Student: How does a nanobody hold a surface where acidic and basic side chains lie among greasy ones, so that covering one kind risks burying another? The target is an AA1-like domain-containing protein from Mycosphaerellaceae.

Target: MRVTSLVSSLALLGVTSCAHPHHRARAAQSGNPDLEITKLIIDRVRNGNTTISFRLYNPDPLSGANATCTSTWVSTTKGNPQGDYELCGESKFAWAFDTYNDINNFTLNVEDRFTDPAVGDPPYDQVTVFGIAIFNKTNLVCEAMGDASCGIPNDTIVEAPIYATTA

Starting nanobody: QVQLVESGGGLVQAGGSLRLSCAASGFSFRIYVMAWYRQAPGKEREWVAAIDTVDGDTKYADSVKGRFTISRDNAKNTVYLQMNSLKPEDTAVYYCYVNSRPDYWGQGTQVTVSA

Predicted structure:
Amino acid sequence: MRVTSLVSSLALLGVTSCAHPHHRARAAQSGNPDLEITKLIIDRVRNGNTTISFRLYNPDPLSGANATCTSTWVSTTKGNPQGDYELCGESKFAWAFDTYNDINNFTLNVEDRFTDPAVGDPPYDQVTVFGIAIFNKTNLVCEAMGDASCGIPNDTIVEAPIYATTA
Amino acid sequence: QVQLVESGGGLVQAGGSLRLSCAASGFSFRIYVMAWYRQAPGKEREWVAAIDTVDGDTKYADSVKGRFTISRDNAKNTVYLQMNSLKPEDTAVYYCYVNSRPDYWGQGTQVTVSA
């Protein structure tokens, strides 16, 4: 073939046209960083409501979002208390129970939608990352004296590893 | 069941205006990006405009910027496309799109702009 093969080898070393899709968090940091959950508390008032609250953070420099996620439901609700994903405040974070057995045994699906110019021009520059985090007796501290409360210890970060992304 | 239903298409003379509507149901409307695409006969479907239903941020293709306006009414789960100063080259089937999981497309509504 032609000389371009040698130049192409150098050009293929990441100095070329791939328009920095190779510079996404995955290319630079082996994929998207885990989402981080802190300050998780879930409180059940037996003859009242159960409330969950946690902070969600995306350490990806393209996002840096940080918000509080909450929900409230009647404590006698059977099964999963949610019907769909819920937004975390005015952020683009959303979350849902993947599973919900009780206040001491549940799994959270968490997601962040953010702009990554390297994946394309609008509207193809929107990326959603999806993380999952498991909560049970290994990472929750619970108190139960009629009403009940579970939470992660202060200053603890629970990682939600990314299992899927969409653009 | 996710549904996107477009309406408001029709025949209009060049320089005229039309307003398209996309009524959405079966998903959490306020979480996603919604967009309009269009497809002229023999051409690939092309993006026209997008709106982030969370913060209301809008984006437009260069070919429609300044003439088309995308907006939303979260209470009605509806996205609109106001099309002003229409040109014959705007003739196409217009599709509503949502980037949900999985993503969904509407059935389309025909817009025809006569010279």

Tutor: It has to pair charges while fitting the nonpolar patches. Initially, binder Asp52 forms salt bridges with target Lys92 and Arg113, while binder Ile31 rests against target Tyr85, Leu87 and Ala94. All structures and binding outcomes here are computed, not measured. Numbering is sequential along each chain, not an antibody scheme, and each round is compared with the parent, the best design so far.

Student: If V54I/R101K were made, would binding suffer?

Tutor: Yes, predicted binding would suffer. In the parent, CDR2's Val54 touches target Leu87 and Lys92, and CDR3's Arg101 engages target Tyr85, Glu111 and Phe130. Both changes are conservative, yet the variant has no reliable pose, so contacts cannot explain the loss.

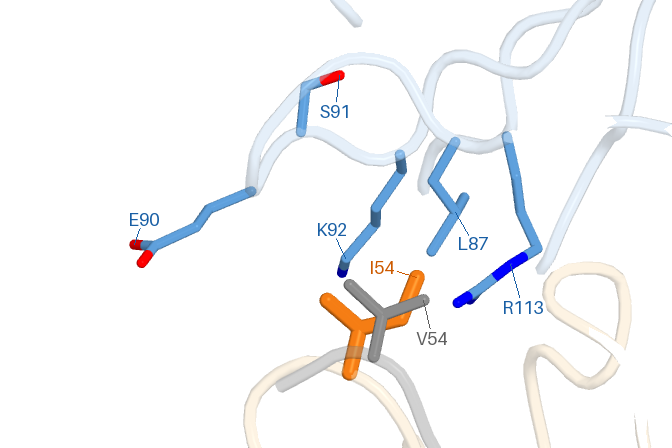
V54I near target Leu87 and Lys92, with the old side chain gray, the new one orange and target residues blue. The close-ups each come from a single predicted structure, whose polar contacts are dashed; the discussion ignores those that don't recur across predictions.

Student: What's V54F/R101Y likely to do to binding?

Tutor: Likely enhance it, by prediction, making this the parent. Binder Phe54 spreads across target Leu87, Glu90, Ser91 and Lys92. Binder Tyr101 gives up the salt bridge to target Glu111 but lies against Ala25, Phe130, Tyr163, Ala164 and Thr166. As the pose shifts, binder Arg30 pairs with target Glu90 and binder Tyr32 hydrogen-bonds to target Glu111, while binder Ser28 and Asp55 each lose a polar link. Broader aromatic packing plausibly helps, though neither ring can be credited alone.

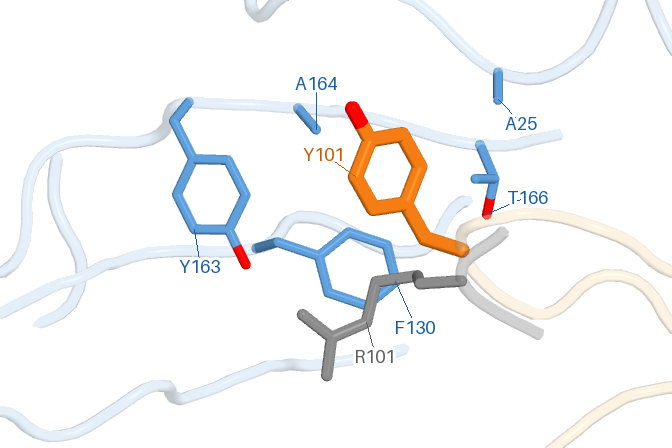
R101Y among target Phe130, Tyr163 and Thr166, with the old binder laid onto the new pose.

Student: Does A50V/D55L weaken or strengthen the grip?

Tutor: It greatly weakens the predicted grip. In the parent's CDR2, Ala50 meets target Pro123 and Asp55 grazes target Lys92. The variant cannot be placed confidently. Valine may crowd the proline, or leucine may sit poorly beside a charge.

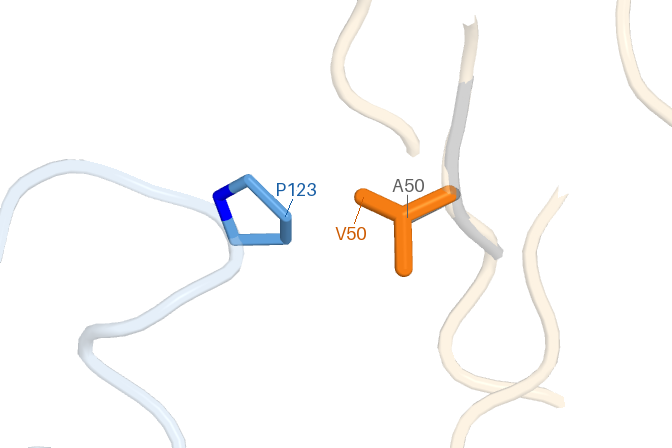
A50V beside target Pro123, with the variant laid onto the parent's pose.

Student: Does R30G/I31W outperform the parent?

Tutor: No, it is predicted to underperform badly. CDR1's Arg30 touches target Leu87 and pairs with Glu90, which glycine cannot do, and tryptophan may be too large for binder Ile31's place beside target Ala94. With no dependable pose, both reasons remain inferences.

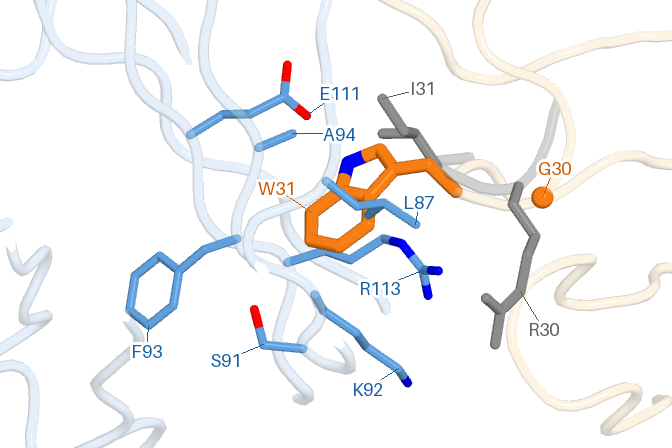
R30G/I31W near target Leu87, Ala94 and Arg113, with the variant laid onto the parent's pose.

Student: Does N99Q/D103V tend to improve or spoil binding?

Tutor: It seems to do neither in the model, so the parent stays. In CDR3, Asn99 only brushes the target and Asp103 has no steady partner. The new Gln99 bonds to target Gln126's backbone and touches Ala167, while Val103 of the binder meets target Arg24. Elsewhere, binder Ser28 gains a bond to target Asp84, and binder Ala50 leaves target Pro123. Added contacts need not bring a gain.

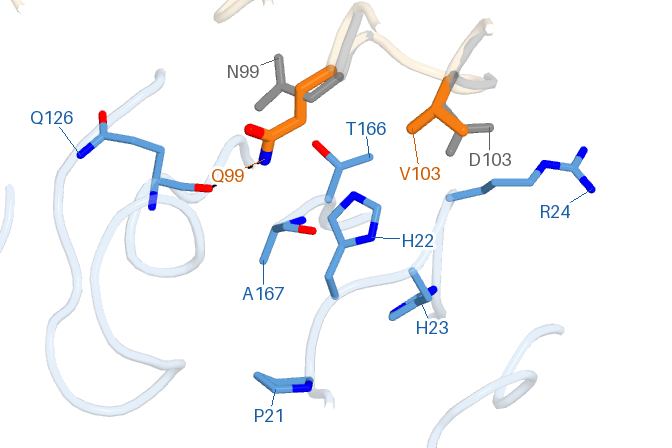
N99Q/D103V near target Arg24, Gln126 and Ala167.

Student: If Y32R/D52S were made, would binding suffer?

Tutor: Yes, severely, the prediction says, and no trustworthy pose emerges. Binder Tyr32 bonds to target Glu111, and binder Asp52 bridges target Lys92 and Arg113. Removing an acid while adding a base near that positive pair probably upsets the charge balance.

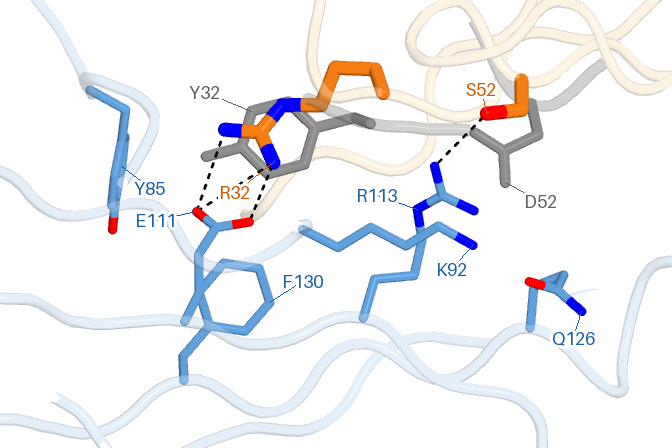
Y32R/D52S near target Lys92, Glu111 and Arg113.

Student: What's I31T/F54Y likely to do?

Tutor: Likely diminish modelled binding. Binder Thr31 touches target Leu87 and Lys92 and bonds to Arg113, but lacks isoleucine's contact with Tyr85 and Ala94. Binder Tyr54 bonds to the backbone of target Glu90 and Ser91 but leaves Leu87. The pose moves, and binder Arg30 swaps target Glu90 for Glu111, which loses its bond to binder Tyr32. The new polar contacts apparently fail to repay these losses.

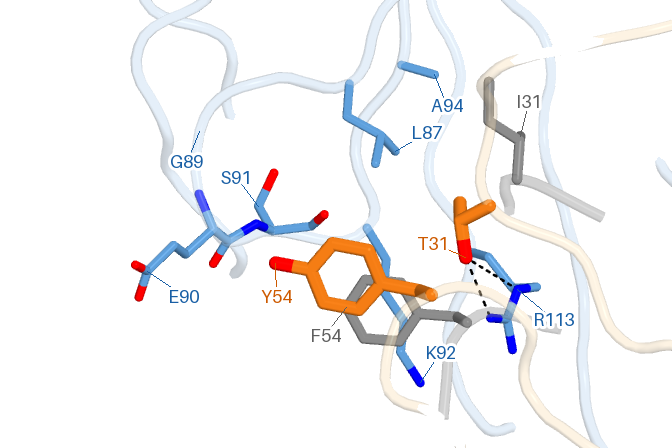
I31T/F54Y near target Leu87, Glu90, Ser91 and Arg113.

Student: Does F27M/I31F weaken or strengthen the grip?

Tutor: It sharply weakens the computed grip, leaving no convincing pose. Binder Phe27 only skims target Asp84, whereas binder Ile31 nestles into the nonpolar patch, its backbone bonded to target Arg113. A ring may not fit there, although replacing Phe27 could also disturb CDR1's shape.

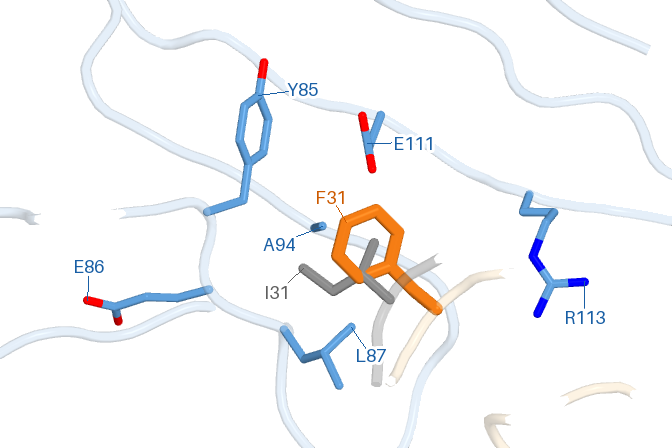
I31F near target Tyr85, Leu87 and Ala94.

Student: Does D52S/Y101Q outperform the parent?

Tutor: No, it falls far short in prediction, and its placement is uncertain. Serine lacks the charge that binder Asp52 offers target Lys92 and Arg113, and glutamine lacks the flat face that binder Tyr101 lays against target Phe130 and Tyr163. Either loss could be responsible.

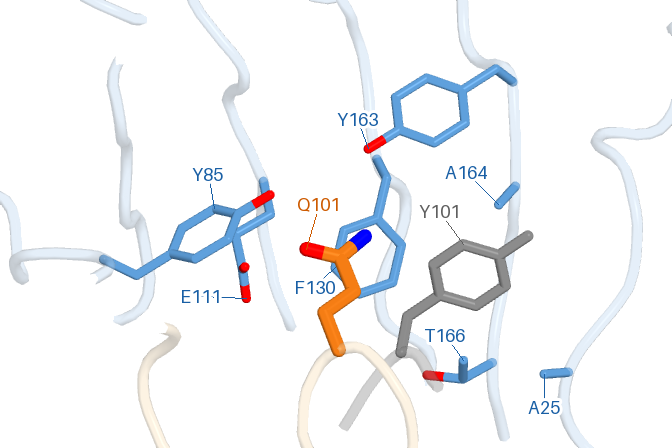
Y101Q near target Phe130 and Tyr163, with the variant laid onto the parent's pose.

Student: Does F27N/D52E tend to improve or spoil binding?

Tutor: It is expected to spoil it badly, and no firm pose results. Glutamate keeps binder Asp52's charge, but its extra length may misalign it with target Lys92 and Arg113. Binder Phe27 is replaced too, and could matter structurally despite scarcely reaching the target.

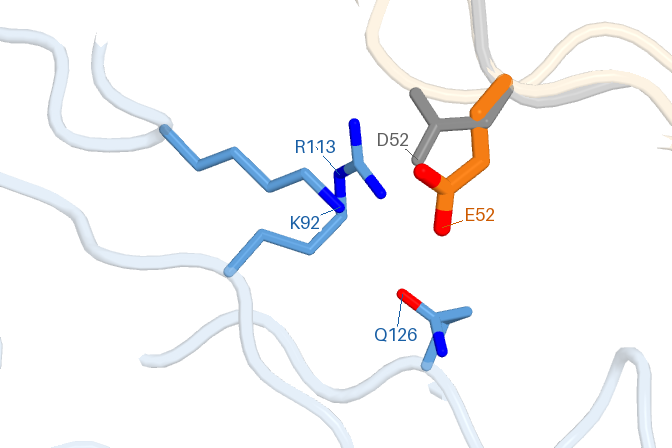
D52E near target Lys92, Arg113 and Gln126, with the variant laid onto the parent's pose.

Student: If R30K/F54T were made, would binding suffer?

Tutor: Yes, predicted binding would suffer. Binder Lys30 still touches target Leu87 but drops the salt bridge to Glu90. Binder Thr54 trades the ring's broad packing for a hydrogen bond to target Arg113. Binder Asp55 regains its bridge to target Lys92, seemingly without making up the difference.

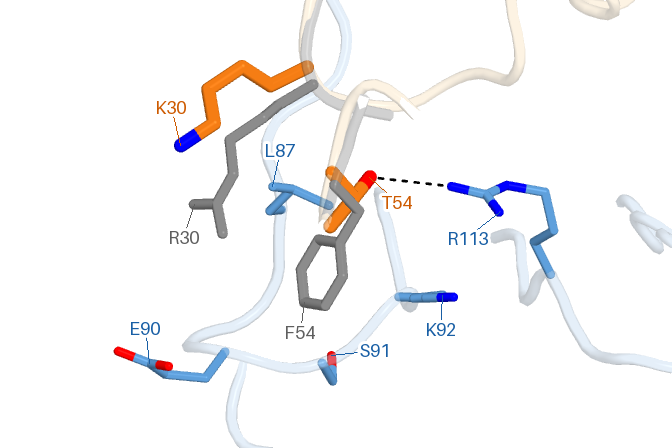
R30K/F54T near target Leu87, Glu90 and Arg113.

Student: What's S28N/Y97E likely to do?

Tutor: Likely enhance computed binding, and both changes carry forward. CDR1's Asn28 keeps serine's hydrogen bonds with target Asp84 and Tyr85. CDR3's Glu97 loses tyrosine's contact with target Arg24 and finds no steady replacement. The pose shifts, but these contacts do not explain the gain.

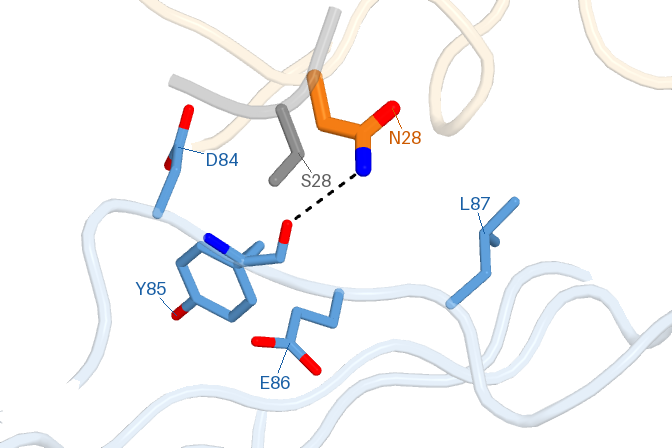
S28N beside target Asp84, Tyr85 and Glu86.

Student: Does N28H/D103I weaken or strengthen the grip?

Tutor: It strengthens the predicted grip and becomes the parent. Binder His28 exchanges the bonds to target Asp84 and Tyr85 for one to Glu86, and leans on Glu86 and Leu87. Binder Ile103 touches target His23, whereas aspartate meets Arg24. In the shifted pose, binder Ile31 also reaches target Glu86, and binder Glu97 bonds to target His23. Both loops may be seated better, but their contributions cannot be separated.

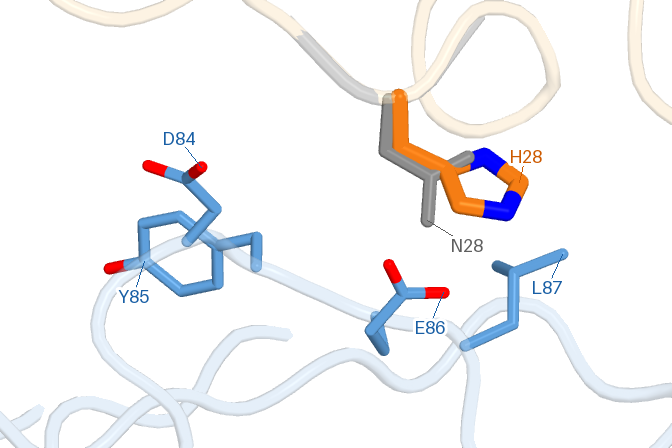
N28H beside target Asp84, Glu86 and Leu87.

Student: Does I31Y/N99R outperform the parent?

Tutor: No, it underperforms heavily in the model, with no credible pose. Tyrosine may overfill binder Ile31's place, as suspected for the other rings. Arginine may also disrupt binder Asn99's backbone-directed hydrogen bond to target Ala167.

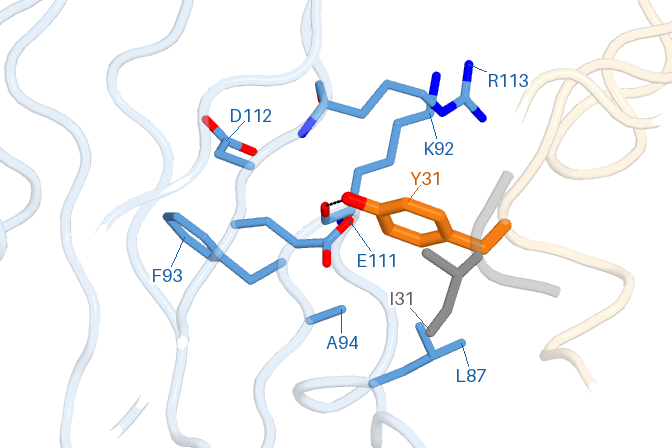
I31Y near target Leu87, Ala94 and Arg113.

Student: Does R30L/I103Y tend to improve or spoil binding?

Tutor: It spoils predicted binding by a wide margin. Binder Tyr103 keeps target His23 and adds His20, Thr166 and a bond to Ala167's backbone. However, binder Leu30 touches target Leu87 instead of pairing with Glu90, and the pose shifts, costing binder His28 its bond and Ile31 its contact with target Glu86. The CDR1 losses plausibly outweigh the CDR3 additions.

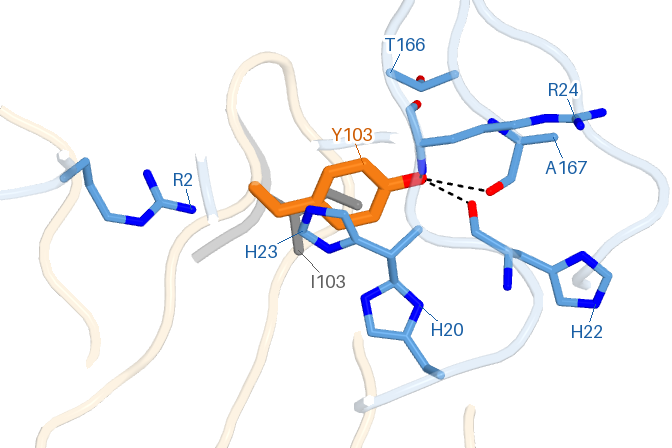
I103Y near target His20, His23, Thr166 and Ala167.

Student: Which design comes out best overall?

Tutor: The one carrying S28H/V54F/Y97E/R101Y/D103I. It is predicted to bind far better than the start, with moderate confidence in its interface.

Final nanobody: QVQLVESGGGLVQAGGSLRLSCAASGFHFRIYVMAWYRQAPGKEREWVAAIDTFDGDTKYADSVKGRFTISRDNAKNTVYLQMNSLKPEDTAVYYCEVNSYPIYWGQGTQVTVSA

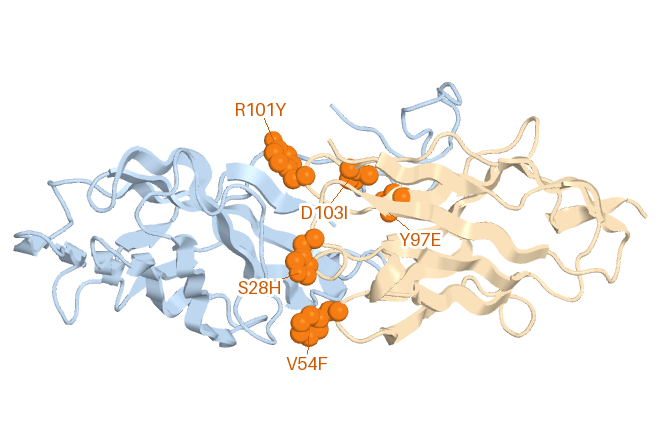
The final complex, with the target pale blue, the binder pale orange and side chains differing from the start as orange spheres.

Student: What does this target want from a binder?

Tutor: The predictions favor aromatic packing, with binder Phe54 on the target's Leu87 to Lys92 loop and binder Tyr101 against target Phe130 and Tyr163. They favor matched charges, with binder Asp52 at target Lys92 and Arg113, and binder Arg30 at target Glu90. CDR1 does best with aliphatic Ile31, plus His28 and Tyr32 hydrogen-bonding to target Glu86 and Glu111. Binder Glu97 and Ile103 meet target His23, though their value is less clear.

Because the changes come in pairs, each preference is an inference. Still, the predictions argue against rings or threonine at binder position 31, replacing Asp52 or Arg30, and trading nonpolar packing for extra hydrogen bonds.